The target is the putative quinol monooxygenase YgiN from Planctomycetia, possibly a single domain of it: MIHVIATITLHPGVREPYLEVFRWVTPLVRAEAGCIEYQATIDVPTTIAVQDGPHDNVVTVVEKWESVEALYAHSATSHMTEYREKVKNFVTGVKLVVSQAAF

The starting design is an 85-residue minibinder: SRLALVRNIDQYVRNLDDDLSPGQRAVLQKTKDVLAQVQNIKDKDSAEYDRKFKQLMELAALLISYVWFPEKVTPEQVAAALAEP

Modelled complex:
């Protein structure tokens, strides 16, 4: 089992239309072989001094996959190809953390 | 299942319609070649299937990264992927 944190950076003001595309693709991803969790999240304002943000142009995707192989195959699905086309003009950057339980 | 993962990659490579660089085309062709090898191995429990399946997964990940973020893929990564039999 692996954890994935995807940080999606967007152009200013386009988070709502981006999330509509994400809402469409989410059930398709959740039906993939090896998908355990797949959820778009948005920043919550807090008083925690070390919080990075909140950013109104960021979506954080929280994921769990059975294996790295399942994650690779996920990237190759037709719905992810369609997702990339639909969001290409919204997205300015993607960062990916792939990790496993340390203990 | 491994069969579902192979079908996902098969669909991706069939539907890839980007204007590809020569390096991206080479990795695409290598991915198609290894995909065909995986599909032709009858014994899905064999060590040969395991090895080729792992190679296919690594190639698909490289190809997608190369298409989406070409600047993050090094010539060394490409050369290594193309050289593996």
């Amino acid at each position: 089992m692996i954890h994935v944190i995807a940080t999606i950076t967007l152009h200013p003001g386009v988070r709502e239309p981006y999330l509509e595309v994400f809402r469409w693709v989410t059930p398709l991803v959740r039906a993939e072989a090896g998908c355990i969790e797949y959820q778009a999240t948005i920043d919550v304002p807090t008083t925690i001094a070390v919080q990075d943000g909140p950013h109104d142009n960021v979506v954080t995707v929280v994921e769990k996959w059975e294996s790295v192989e399942a994650l690779y195959a996920h990237s190759a699905t037709s719905h992810m190809t369609e997702y990339r086309e639909k969001v290409k003009n919204f997205v300015t950057g993607v960062k990916l953390v792939v990790s496993q339980a340390a203990f | 299942s491994r069969l579902a993962l192979v079908r996902n990659i098969d669909q991706y490579v069939r539907n890839l319609d980007d204007d590809l660089s020569p390096g991206q085309r080479a990795v695409l062709q290598k991915t198609k070649d290894v995909l065909a090898q995986v599909q032709n191995i009858k014994d899905k429990d064999s060590a040969e299937y395991d090895r080729k399946f792992k190679q296919l997964m690594e190639l698909a990940a490289l190809l997608i990264s190369y298409v989406w973020f070409p600047e993050k893929v090094t010539p060394e990564q490409v050369a290594a992927a193309l050289a593996e039999p």

The site centers on a helical stretch of the target, from Glu69 to Ala76, where small alanines lie beside the larger Glu69 and Tyr72. The binder meets it with Leu5 and Tyr12 from helix 1 and Phe53, Met57, Ala61 and Ile64 from helix 3. Farther along, binder Trp68 and Phe69 reach target Arg84 and Val94, respectively.

All structures and binding effects here are computed, and only experiments could confirm them. Each design is compared with the working design, the best one so far.

## Design 1: Ala61Lys

Swapping Ala61 on helix 3 for lysine is predicted to destabilize the complex. The alanine rests against target Tyr72, while the lysine variant cannot be placed reliably. A long, charged side chain probably fits poorly where a methyl group meets the ring.

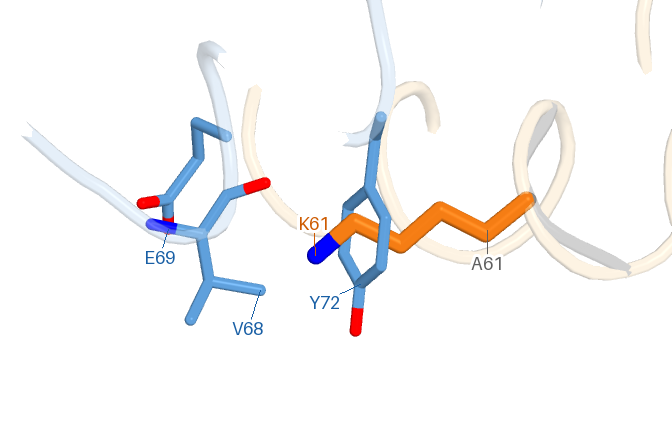
Ala61Lys laid onto the earlier pose, with the old side chain in gray, the new one in orange and target Val68, Glu69 and Tyr72 in blue. The close-ups each come from a single predicted structure, whose polar contacts are dashed; only those that persist from model to model count as bonds in the text.

## Design 2: Ala61Val and Ile64His

Together, Ala61Val and Ile64His are predicted to destabilize the complex. The original residues cover target Tyr72, Ser75 and Ala76, and their replacements yield no dependable binding geometry. Extra bulk at 61 or a polar ring at 64 could be responsible, but the effects cannot be separated.

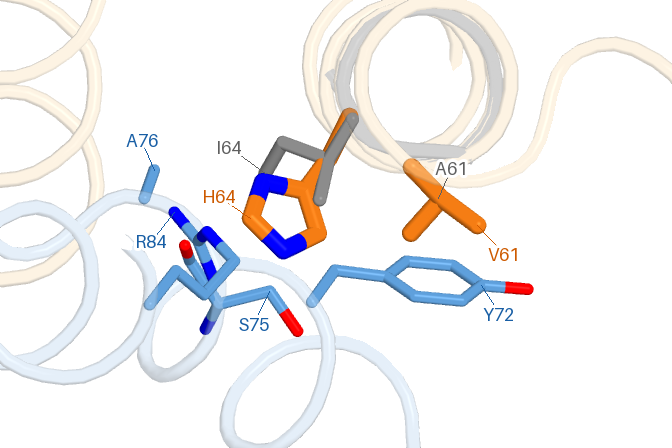
Ala61Val and Ile64His on the earlier pose, beside target Tyr72, Ser75, Ala76 and Arg84.

## Design 3: Tyr12Phe

Tyr12Phe, on helix 1, leaves predicted stability about the same. Tyrosine lies against target Ala76, and phenylalanine keeps its ring without the hydroxyl. That suggests the hydroxyl matters little, although the variant's placement is uncertain. The working design keeps Tyr12.

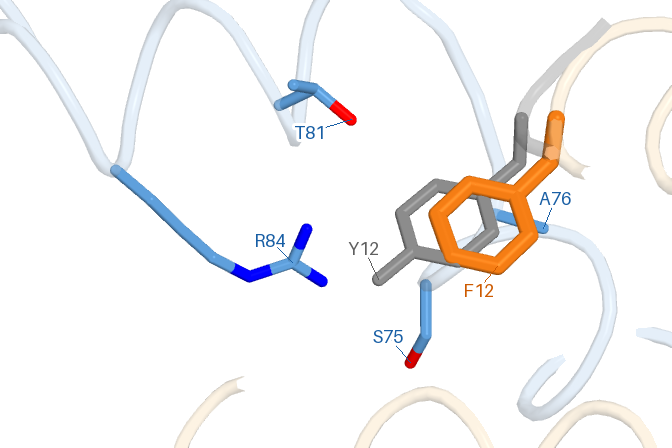
Tyr12Phe with target Ser75, Ala76, Thr81 and Arg84.

## Design 4: Leu5Gln and Trp68Tyr

Pairing Leu5Gln with Trp68Tyr gives a less stable predicted complex. Leu5 nestles against target Glu69, Ala70 and Ala73, and Trp68 against Arg84. The new contacts are unresolved, so the cost could come from the polar amide, the smaller ring or both.

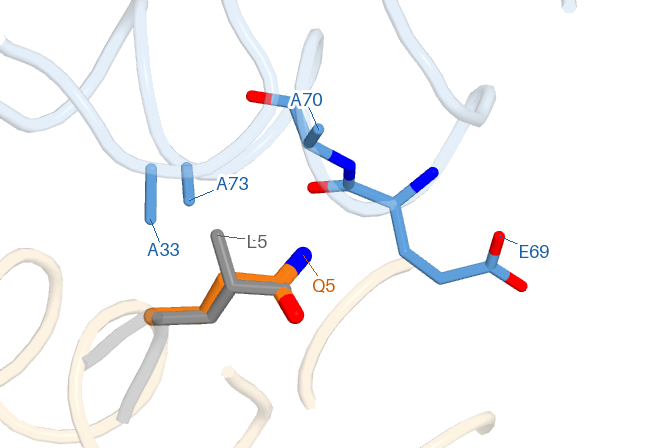
Leu5Gln overlaid on the earlier pose, near target Ala33, Glu69, Ala70 and Ala73.

## Design 5: Ile64Glu

Ile64Glu is predicted to destabilize the complex. Isoleucine covers target Ser75 and Ala76, whereas the glutamate version has no clear docking position. Burying a carboxylate there would mean stripping away its water, probably with little in return.

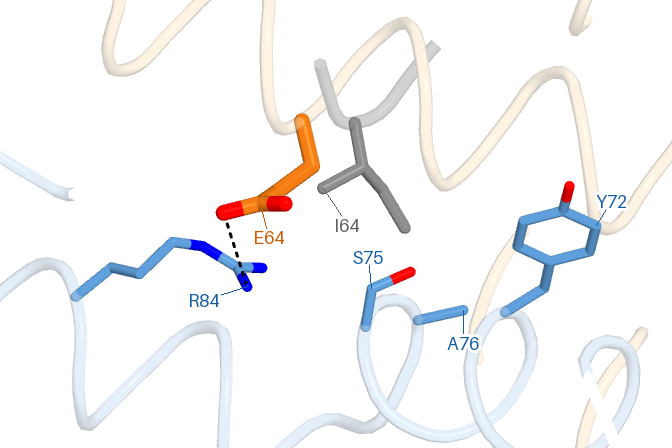
Ile64Glu beside target Tyr72, Ser75, Ala76 and Arg84.

## Design 6: Asn8Phe

On helix 1, Asn8Phe is expected to destabilize the complex. Asparagine only grazes target Ala73, Ala76 and Thr77, and no trustworthy arrangement emerges with phenylalanine. The gap may be too narrow for an aromatic ring.

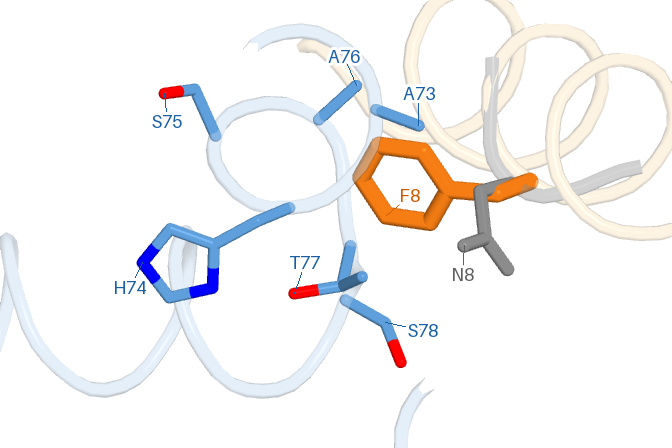
Asn8Phe on the earlier pose, with target residues Ala73 through Ser78.

## Design 7: Ile64Val

Ile64Val is predicted to stabilize the complex substantially. Valine, one carbon smaller, keeps the contacts with target Ser75 and Ala76, while binder Ile9 now settles against target Ala73. Trimming helix 3 may let helix 1 sit more snugly as well. Val64 joins the working design.

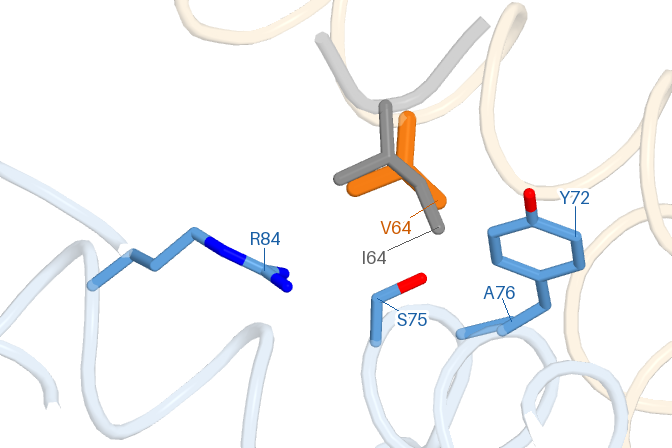
Ile64Val with target Tyr72, Ser75, Ala76 and Arg84.

## Design 8: Ser1Val

At the binder's N-terminus, Ser1Val makes essentially no difference to predicted stability. Serine brushes target Ala33, and valine adds only a glancing contact with Glu66. The position seems too peripheral to matter much, and Ser1 stays.

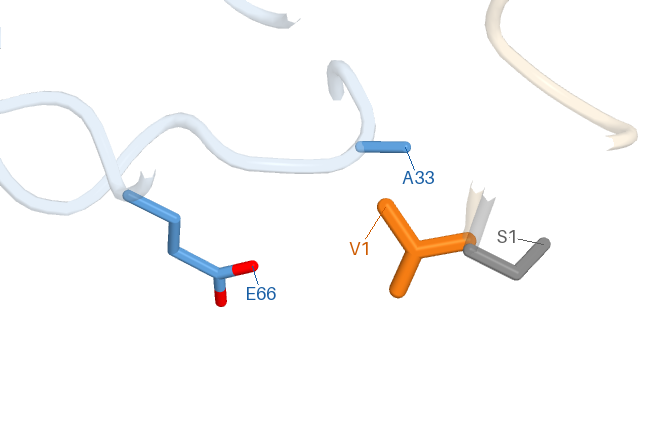
Ser1Val near target Ala33 and Glu66.

## Design 9: Leu5Phe

The prediction for Leu5Phe is a destabilized complex. Leucine sits against target Glu69, Ala70 and Ala73, but phenylalanine meets Tyr72 and Ala73, and the binder shifts. Binder Tyr12 and Val64 lose target Ala76, binder Ile9 slides from Ala73 to Ala76, and binder Phe69 picks up target Gly93 and Val94. The ring apparently disturbs more useful packing than it creates.

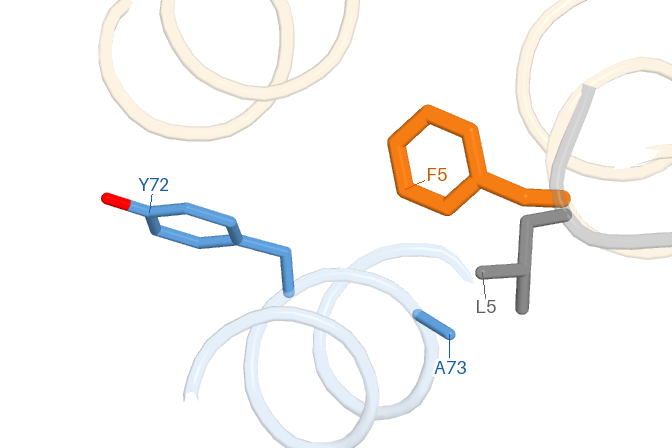
Leu5Phe with target Tyr72 and Ala73, the old binder laid onto the new pose.

## Design 10: Tyr12Val

Tyr12Val is predicted to destabilize the complex severely. The ring that covered target Ala76 is gone, and the binder's position becomes uncertain. Since phenylalanine is tolerated here, valine probably lacks the necessary reach or flat surface.

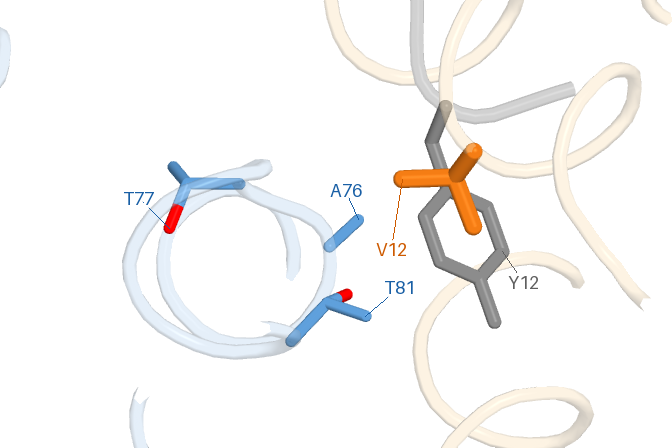
Tyr12Val beside target Ala76, Thr77 and Thr81.

## Design 11: Ile9Gly

A large loss of predicted stability follows Ile9Gly. The swap deletes the side chain touching target Ala73 and leaves no well-defined binding mode. Glycine also favors helices poorly, so it may loosen helix 1 itself.

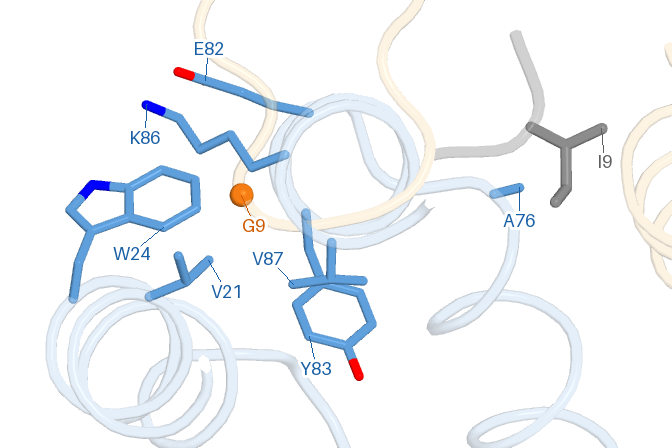
Ile9Gly on the earlier pose, with target residues including Val21, Trp24, Ala76 and Tyr83.

## Design 12: Met57Glu

Met57Glu, on helix 3, is predicted to destabilize the complex strongly. Methionine lies along target Glu69 and Tyr72, while the variant's contacts cannot be assigned with confidence. Glutamate likely sacrifices nonpolar packing and brings a negative charge close to that of Glu69.

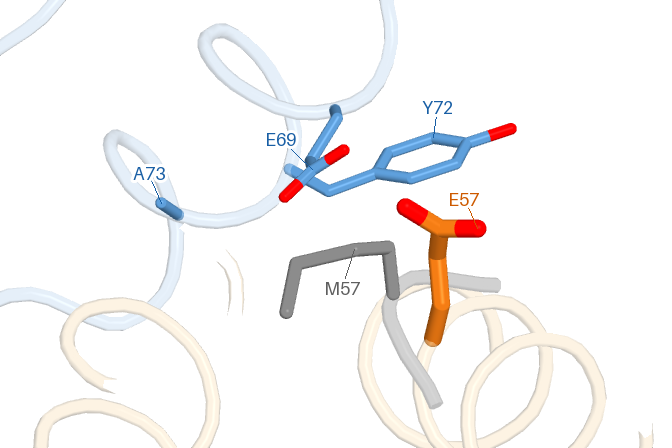
Met57Glu with target Glu69, Tyr72 and Ala73.

## Design 13: Ile9Val and Glu58Arg

Made together, Ile9Val and Glu58Arg are predicted to stabilize the complex greatly. Position 9 trades its packing against target Ala73 for a light touch on Ala76. Position 58, on helix 3, only skims target Tyr72 before and after, while binder Lys54 gains contact with target Glu69.

A smaller residue at 9 may ease the fit, and replacing an acid with a base may suit the region around Glu69. The contacts alone do not explain so large a gain, and neither swap can take sole credit. Both enter the working design.

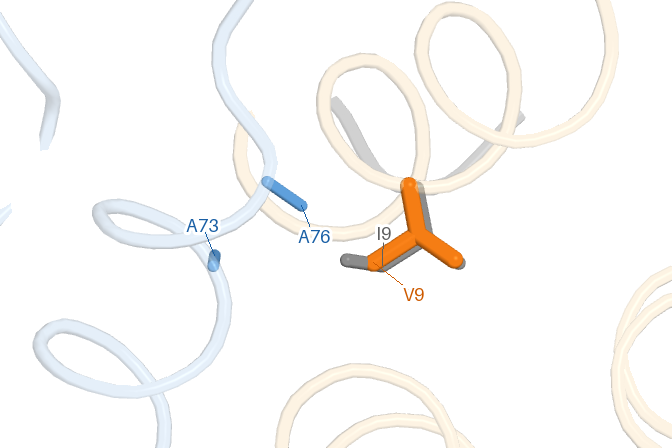
Ile9Val beside target Ala73 and Ala76.

## Design 14: Val64Asn

Val64Asn is predicted to destabilize the complex sharply. Asparagine stays against target Ser75 and forms hydrogen bonds to its backbone and to Arg84, but loses valine's contact with Ala76. An amide already bonds well with water, so these new bonds probably fail to repay the lost nonpolar packing.

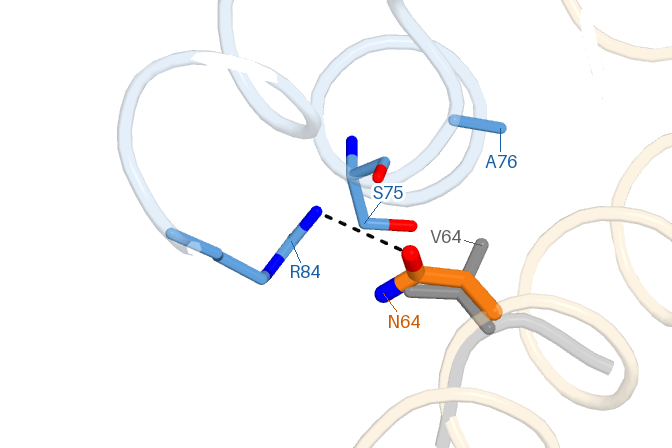
Val64Asn with target Ser75, Ala76 and Arg84.

## Design 15: Leu5Arg

With Leu5Arg, the modelled complex is far less stable. In the working design, leucine fits among target Ala33, Glu69, Ala70 and Ala73, and the arginine variant finds no convincing placement. Although Glu69 offers an opposite charge, this alanine-rich patch seems to prefer a compact hydrocarbon.

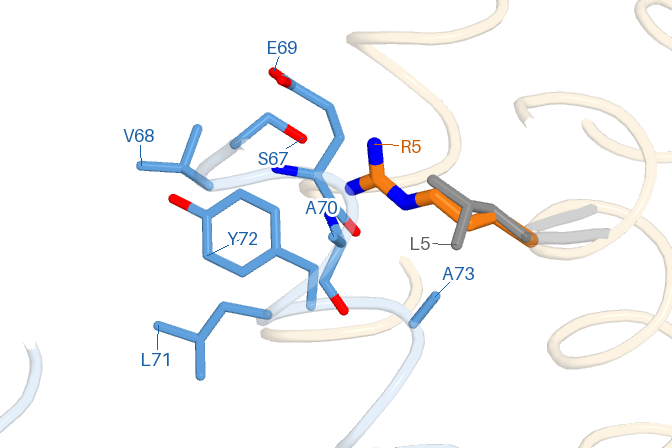
Leu5Arg overlaid on the earlier pose, with target residues Ser67 through Ala73.

## Design 16: Tyr12Asn

Tyr12Asn is expected to destabilize the complex by a wide margin. Asparagine still touches target Ala76, adds Thr77, and hydrogen-bonds to the backbone of Ala76 and Ser78. Taken with the phenylalanine and valine results, this suggests that a broad aromatic face is worth more here than added polar bonds.

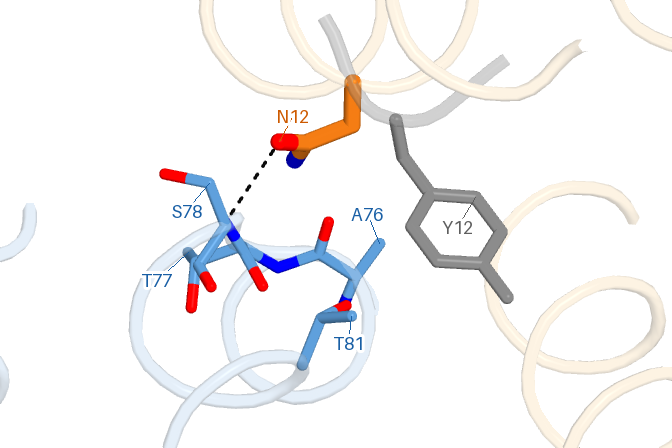
Tyr12Asn near target Ala76, Thr77, Ser78 and Thr81.

## Design 17: Trp68Arg

At the end of helix 3, Trp68Arg is predicted to destabilize the complex heavily. Tryptophan spreads across target Arg84 and Glu85, but where the arginine variant would sit is unclear. It probably loses the ring's wide packing surface and may also be repelled by Arg84.

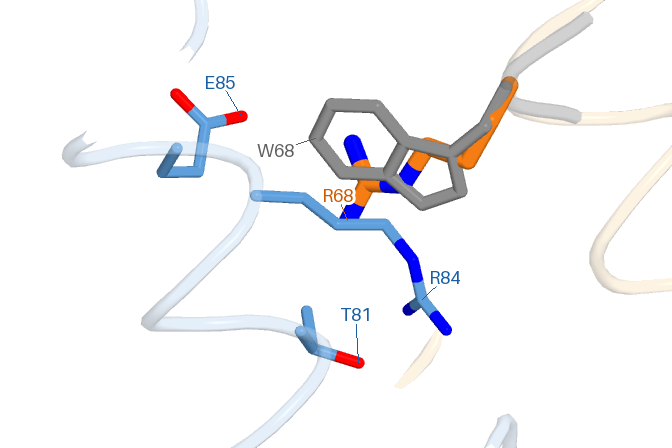
Trp68Arg on the earlier pose, beside target Thr81, Arg84 and Glu85.

## Design 18: Leu5Trp

Leu5Trp brings a steep drop in predicted stability. Tryptophan leaves target Ala33, Glu69 and Ala70 to lie on Ala73 and Ala76, with a hydrogen bond to the Ala73 backbone.

The binder moves too. Its Arg58, Val64 and Phe69 gain packing with target Tyr72, Arg84 and Gly93, respectively, but its Tyr12 loses Ala76, and its Phe53 and Lys54 lose Glu69. As with phenylalanine, a large ring seems to push the interface out of register.

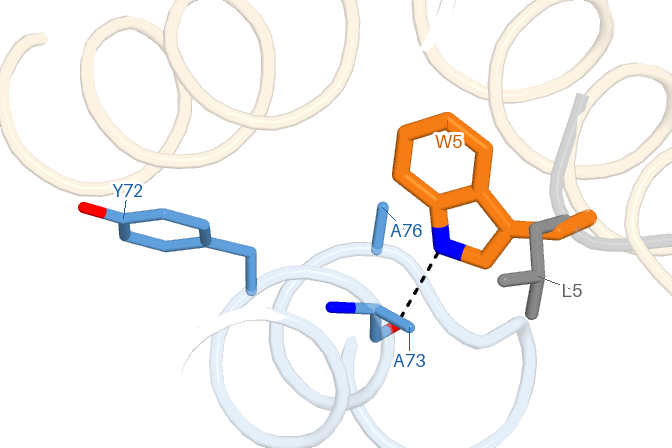
Leu5Trp with target Tyr72, Ala73 and Ala76, the old binder laid onto the new pose.

## Design 19: Asn8Pro

Asn8Pro is predicted to stabilize the complex. In the working design, asparagine rests on target Thr77. Proline keeps that contact and adds Ala73, which binder Met57 now reaches as well. Proline often disrupts helices, but here its compact, nonpolar ring may fill a gap too tight for phenylalanine. The swap is kept.

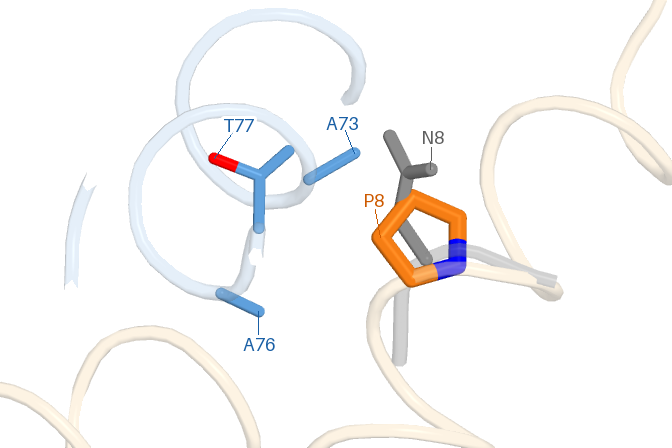
Asn8Pro beside target Ala73, Ala76 and Thr77.

## What this target wants

Design 19 is the best overall, carrying Asn8Pro, Ile9Val, Glu58Arg and Ile64Val, and its complex is predicted to be far more stable than the starting one.

Its sequence is: SRLALVRPVDQYVRNLDDDLSPGQRAVLQKTKDVLAQVQNIKDKDSAEYDRKFKQLMRLAALLVSYVWFPEKVTPEQVAAALAEP

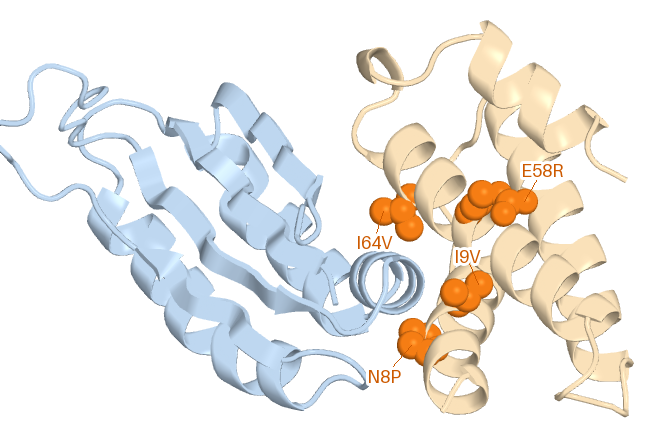
The whole final complex, with the target in pale blue, the binder in pale orange and side chains that differ from the start as orange spheres.

The final interface is modelled with confidence, and the predictions favor closely sized, mostly nonpolar side chains around the target's alanine-rich helix. On binder helix 1, that means leucine at 5 against target Ala33, Glu69, Ala70 and Ala73, a compact proline at 8 against Ala73 and Thr77, and an aromatic ring at 12 over Ala76.

On helix 3, they favor methionine at 57 along target Glu69, Tyr72 and Ala73, a small alanine at 61 against Tyr72, valine at 64 over Ser75 and Ala76, and tryptophan at 68 across Arg84 and Glu85. Binder Phe53 also contacts Glu69 but is never varied, and Val9 and Arg58 are supported only as a pair.

The predictions argue against aromatic bulk at binder positions 5 and 8, glycine at 9, and loss of the ring at 12. They also disfavor each charged residue tried at 5, 57, 61, 64 and 68. New hydrogen bonds at 5, 12 and 64 all accompany much lower predicted stability, so on this surface they appear to be a poor trade for well-fitted packing.